# Tuning a nanobody against the CBM20 domain of rice DPE2

The target is the CBM20 domain of 4-alpha-glucanotransferase DPE2 from Oryza sativa subsp. japonica.

Target sequence: KKSLNTVTLVFKLPYYTQWGQSLLIAGSEPALGSWNVKQGLSLSPVHQGNELIWSGRVSVATGFTCQYNYYVVDDNKNVLRSESGEKRKLVLPEGVQDGDVVEIRDWWQ

Starting nanobody: QVQLQESGGGLVQPGSSLRLSCAASGFTFPIIRMHWVRQAPGKGPEWVSSINYDGSDINYATSVKGRFSISRDNPSKTLYLQMNSLRPEDSAVYYCAAENYFPGPGTDIVVIYRGQGTQVTVSS

A model of the two together, with the target as the first chain:
Amino acid sequence: KKSLNTVTLVFKLPYYTQWGQSLLIAGSEPALGSWNVKQGLSLSPVHQGNELIWSGRVSVATGFTCQYNYYVVDDNKNVLRSESGEKRKLVLPEGVQDGDVVEIRDWWQ
Amino acid sequence: QVQLQESGGGLVQPGSSLRLSCAASGFTFPIIRMHWVRQAPGKGPEWVSSINYDGSDINYATSVKGRFSISRDNPSKTLYLQMNSLRPEDSAVYYCAAENYFPGPGTDIVVIYRGQGTQVTVSS
């Protein structure tokens, strides 16, 4: 049986990449690599017509909160581009319960 | 507290009808889209049908089209699935699911809630 009081986070970012590039999330919490890009959450691309949507999932505690950003990386996870400005903050809405799925729909900034 | 409670399942013979209900409570925003999903023993979940808030966008899986009808009553916050001409392959736990939408500057959050399910068994 699985741990109780966990939720599944699903990050989604529309972003067009060139060959050899991919998207990754790094963030404040261990689940997001503790700001170490090489330990971050690697995203997978999904093609929908001419759109490319990068998605990744991670299971976290129901009270999870973090800061994070998106990074464009090469095959060795060297950073090619990072988001500008302040780090994103994630606070889950009140009432999120064990077993819920939370989709976080972002746009590059 | 956000809750989804399914009811109306049971054991029936092939060719019978059943009407499932799902009562939703605890939502602070309009529930934009609701779904029925079913899961038979040893199989992955199968999406059955969806309906948007005002009923203008309704979709069915091909396996149930023409036999099942989805509807919702917004004042009572209740989702329905009318299942006609039931077959043994319709046997499953039927789950109600709802999307609660939290728009924001630069990030939209969608929480997907799911009930505990109601058992439908179609057996000769």

All structures and effects on binding described here come from computation, not from experiment.

## 1. T107W

Binder Thr107 (numbering runs sequentially along each chain) lies in CDR3, hydrogen bonding to target Arg88 and Asp106. Modelled with the target, the T107W variant is seemingly a far weaker binder. It finds no reliable placement, probably because the bulky indole cannot fit this polar site. The starting design remains the incumbent.

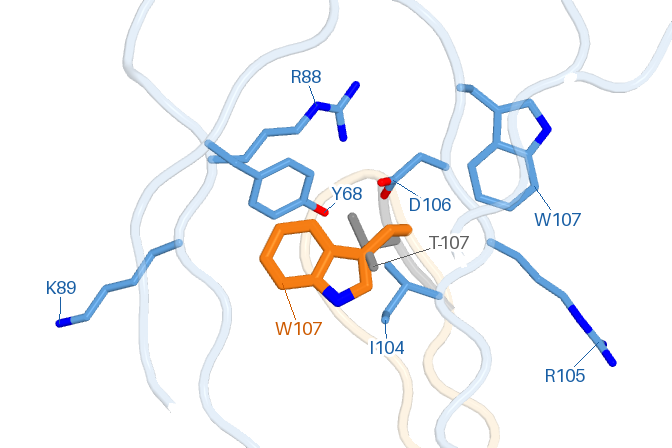
T107W, with the old side chain gray, the new one orange, and target residues including Arg88 and Asp106 blue. Here and below, any dashes link polar atoms that lie close in one sampled model; the discussion ignores those that don't recur across predictions.

## 2. P30I/Y101L/T107R/V110I

Besides Thr107, this design alters binder Val110, which rests against target Arg105, and Pro30 (CDR1) and Tyr101 (CDR3), which lack steady contacts. Next to the incumbent, it is predicted to bind worse and is dropped. Binder Arg107 forms a salt bridge with target Asp106 but sits near target Arg88, and packing is lost elsewhere along CDR3. Charge repulsion may contribute, although no replacement is isolated.

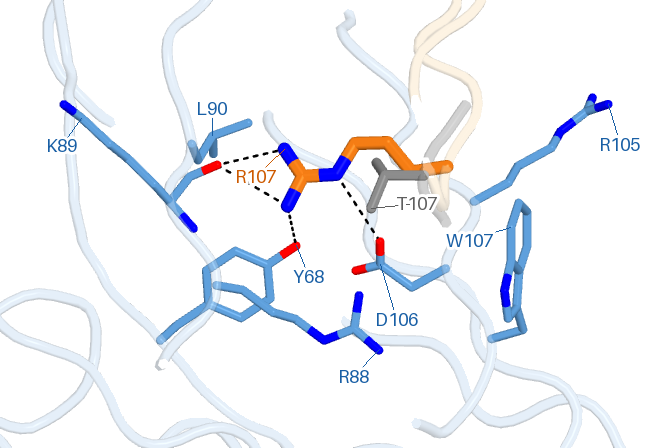
T107R beside target Tyr68, Arg88, Lys89 and Asp106.

## 3. G106N/T107G

Binder Gly106 only grazes the target, beside the hydrogen-bonding Thr107. If G106N/T107G is introduced, the prediction is slight impairment, so the incumbent stays. Binder Asn106 hydrogen bonds to target Arg88 and the backbone of target Trp107, perhaps partly offsetting the lost threonine bonds.

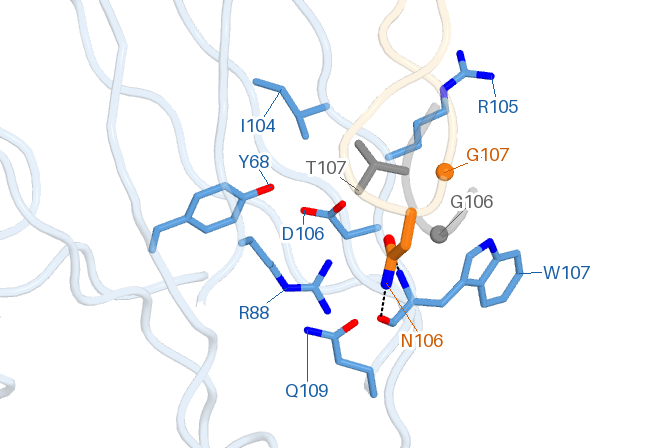
G106N/T107G near target Arg88, Asp106 and Trp107.

## 4. F102I/G106D/D108W/I109V

Along with Gly106, this design replaces binder Phe102 and Ile109, both against target Pro93, and Asp108, which pairs backbones with target Arg105 and touches target Trp107. The change seems to hurt predicted binding greatly and is discarded. The model cannot place the binder with confidence, so contacts cannot assign the blame.

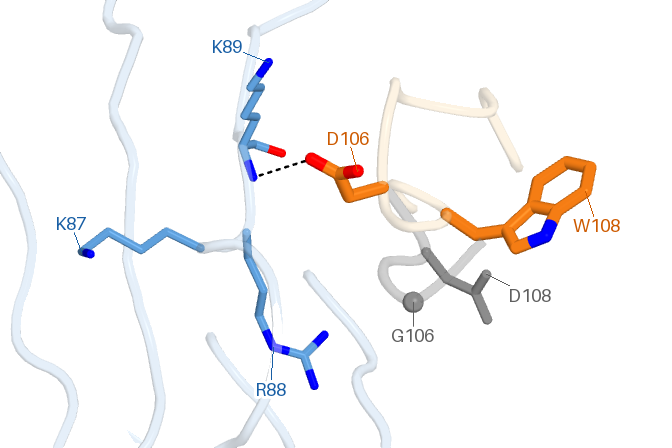
G106D/D108W near target Lys87, Arg88 and Lys89, with the old binder laid onto the new pose.

## 5. G106L/I112Y

Binder Gly106 is peripheral, whereas Ile112, also in CDR3, pairs backbones with target Val101 and lies against Val101 and Glu103. G106L/I112Y is expected to leave the binder holding more tightly, and it becomes the incumbent. Tyr112 keeps the Val101 contacts and hydrogen bonds to Glu103, while Leu106 only brushes the target. Tyrosine plausibly suits this mixed surface, offering a ring to valine and a hydroxyl to glutamate.

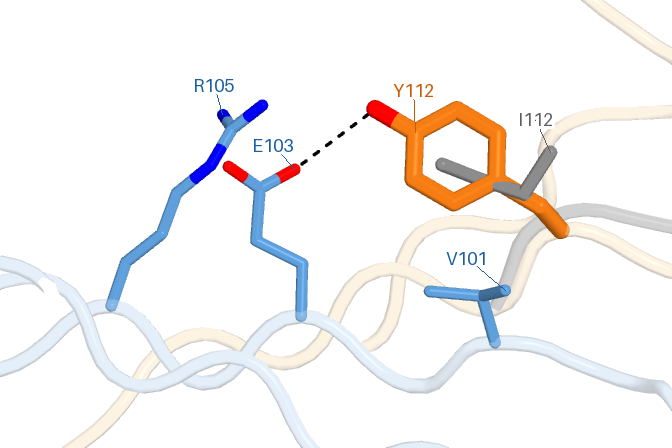
I112Y with target Val101, Glu103 and Arg105.

## 6. N100E

Binder Asn100, in CDR3, has no lasting contact with the target. The modelled N100E variant is seemingly no different as a binder and is not kept. Glu100 also finds no partner, consistent with that result.

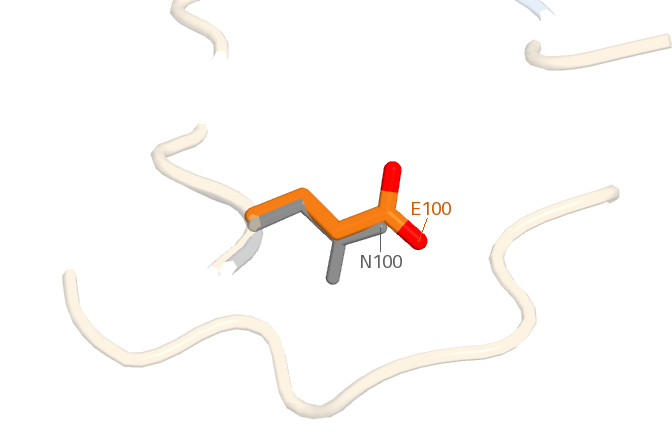
N100E, with no target residue close enough to draw.

## 7. L106G

Binder Leu106 lightly touches target Arg88, Asp106, Trp107 and Gln109. Next to the incumbent, the L106G variant is predicted to bind about equally well, and leucine stays. Glycine's contacts are similarly faint. This reversion suggests that I112Y supplies the gain in design 5.

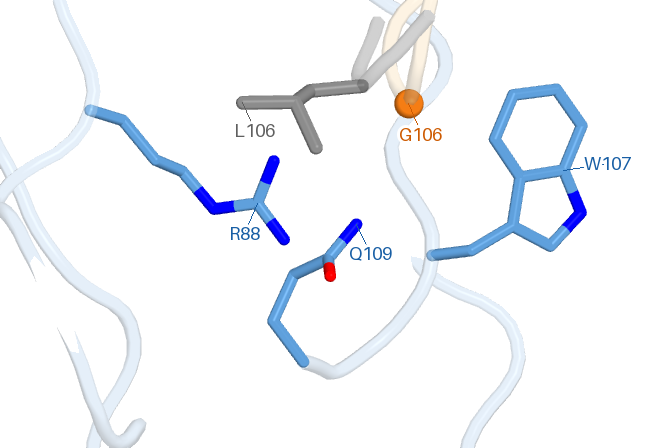
L106G beside target Arg88, Trp107 and Gln109.

## 8. L106G/Y112K

The same reversion now accompanies replacement of binder Tyr112, the hydrogen-bond partner of target Glu103. With L106G/Y112K, the computed verdict is impairment, and the incumbent stands. Lys112 forms a salt bridge with Glu103 but approaches target Arg105, while binder Val111 loses its packing with target Pro93 and Val96. Since L106G alone is neutral, lysine is the likely cause, perhaps because the neighbouring positive charge undercuts its salt bridge.

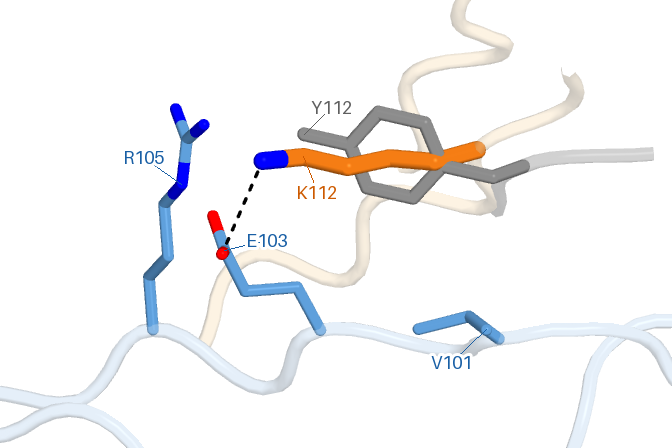
Y112K with target Val101, Glu103 and Arg105.

## 9. Y101L/L106N/V110I/Y112V

Binder Tyr101 and Leu106 skim the target, Val110 meets target Arg105, and Tyr112 engages target Val101 and Glu103. The combined change seems to hurt predicted binding and is set aside. Binder Asn106 gains hydrogen bonds to target Trp107 and Gln109, but Val112 offers none to Glu103, and binder Val2 loses its backbone bond to target Gln97. The missing hydroxyl is one plausible cause among several.

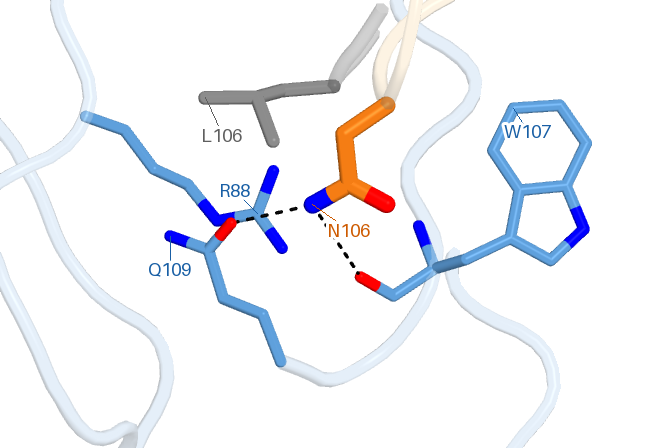
L106N near target Arg88, Trp107 and Gln109.

## 10. P30G/I32Y/D57E/P105R

Binder Pro30 and Ile32 (CDR1), Asp57 (CDR2) and Pro105 (CDR3) make no persistent target contacts. Replacing them probably leaves the modelled binder holding slightly more tightly, and this design becomes the incumbent. The new residues make no steady contacts either, so the interface does not explain the gain. Removing prolines might let the loops relax, but no single replacement can be credited.

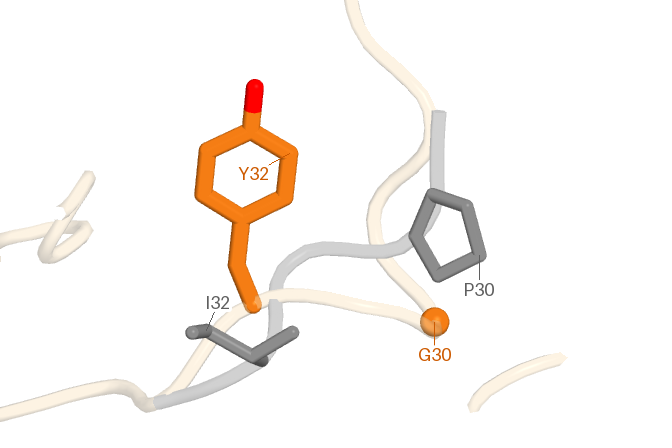
P30G/I32Y, with the old binder laid onto the new pose and no target residue near enough to draw.

## 11. F102H/V110K

Binder Phe102 lies against target Pro93, while Val110 pairs backbones with target Glu103 and leans on target Arg105. Modelled in the complex, F102H/V110K is seemingly a weaker binder and is dropped. His102 still meets Pro93, and Lys110 keeps the backbone pairing but loses the Arg105 packing. A positive side chain may sit poorly beside that arginine, though histidine could share the blame.

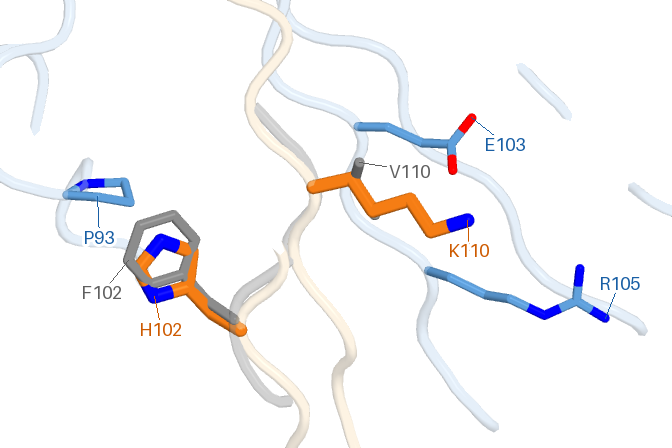
F102H/V110K with target Pro93, Glu103 and Arg105.

## 12. Y112H

Binder Tyr112 spans target Val101 and Glu103. Next to the incumbent, the Y112H variant is predicted to bind far worse, so tyrosine stays. No dependable pose emerges. Histidine is shorter and more polar, and may be unable to cover the valine while reaching the glutamate, though that hardly explains so large a loss.

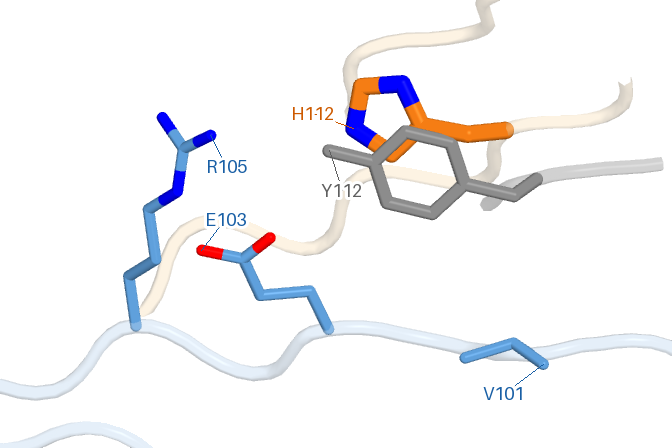
Y112H with target Val101, Glu103 and Arg105.

## 13. L106Y/I109R

In the incumbent, binder Leu106 rests against target Gln109, and Ile109 against target Pro93. If L106Y/I109R is introduced, the predicted verdict is severe impairment, and neither replacement is kept. The binder's placement becomes uncertain. A charged arginine probably suits the nonpolar proline contact poorly, but the larger residue at 106 may matter too.

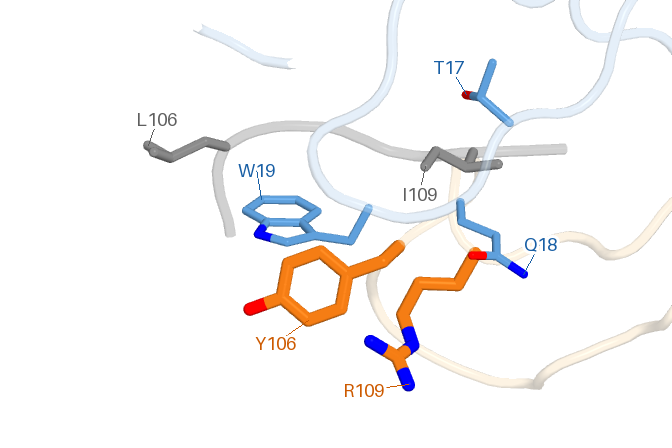
L106Y/I109R near target Thr17, Gln18 and Trp19, with the old binder laid onto the new pose.

## 14. D108F/V110R

Binder Asp108 and Val110 pair backbones with target Arg105 and Glu103, respectively; both lie against Arg105, and Asp108 also meets target Trp107. The D108F/V110R change seems to hurt computed binding badly and is rejected. The backbone pairing survives, and Arg110 gains a salt bridge with Glu103, but both positions lose their packing with target Arg105. As in design 11, losing that packing may be costly.

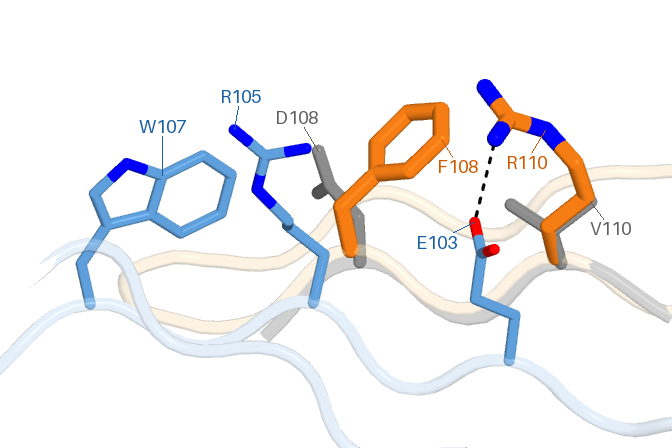
D108F/V110R with target Glu103, Arg105 and Trp107.

## 15. Y32I/Y101L/R105P/L106G

Binder Tyr32 and Arg105 lack steady contacts, Tyr101 grazes the target's own Arg105, and Leu106 meets target Gln109. These replacements probably leave the modelled binder holding less tightly, so the incumbent remains. Gly106 pairs backbones with target Trp107, while binder Val2 loses its bond to target Gln97. Partly undoing design 10 may matter, as may Y101L, which also features in designs 2 and 9, always with other replacements.

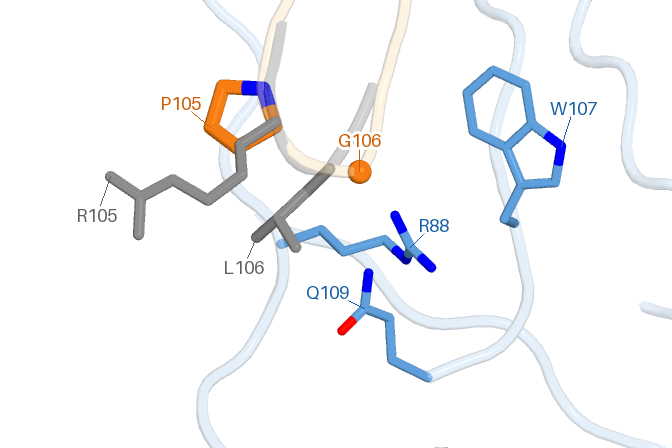
R105P/L106G near target Arg88, Trp107 and Gln109.

## 16. N100E

Binder Asn100 still has no stable target contact, but the incumbent now carries P30G/I32Y/D57E/P105R. Modelled with the target, this N100E variant is seemingly a stronger binder and becomes the incumbent. Glu100 finds no steady target partner, so contacts leave the gain unexplained. The same replacement is neutral in design 6, suggesting that its effect depends on the surrounding binder sequence.

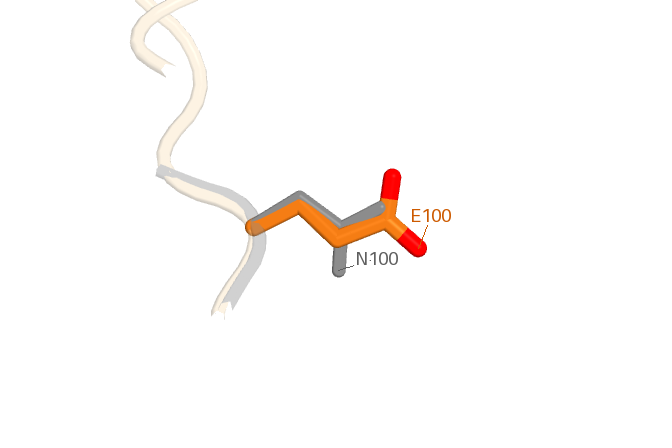
N100E, with no target residue within drawing distance.

## The best design and what the target favors

The best design carries P30G/I32Y/D57E/N100E/P105R/G106L/I112Y. It has a confidently modelled interface and is predicted to bind far better than the start.

Final sequence: QVQLQESGGGLVQPGSSLRLSCAASGFTFGIYRMHWVRQAPGKGPEWVSSINYDGSEINYATSVKGRFSISRDNPSKTLYLQMNSLRPEDSAVYYCAAEEYFPGRLTDIVVYYRGQGTQVTVSS

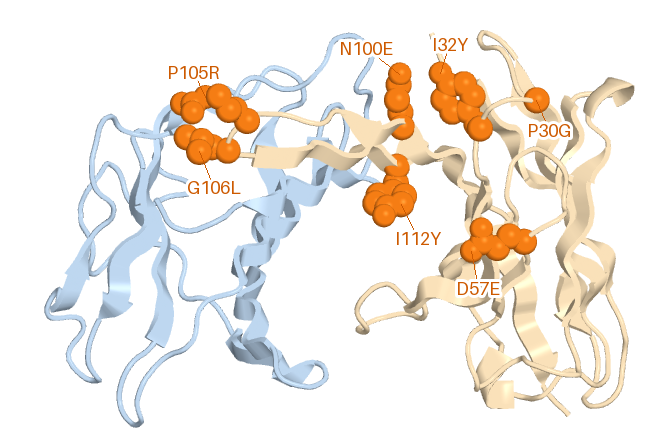
The whole final complex, with the target pale blue, the binder pale orange and side chains that differ from the start as orange spheres.

The predictions favor a CDR3 that runs alongside a target strand, with binder positions 108, 110 and 112 pairing backbones with target Arg105, Glu103 and Val101. The clearest side-chain preferences are tyrosine at binder 112, serving both Val101 and Glu103, and small, polar threonine at binder 107, bonding to target Arg88 and Asp106.

Less directly, they favor keeping binder Asp108 against target Trp107, compact Val110 against target Arg105, and nonpolar Phe102, Ile109 and Val111 around target Pro93. Outside the steady contacts, they favor binder Glu100 together with the replacements of design 10, and possibly Tyr101. Binder position 106 accepts either glycine or leucine.

They disfavor tryptophan at binder 107 and histidine or lysine at 112. Designs with positive residues at binder 107, 109 or 110 also fare worse, though always alongside other replacements. The target's Glu103 and Asp106 have arginine neighbours, and a new salt bridge to either never accompanies a predicted gain; uncharged hydrogen-bond donors appear to suit them better.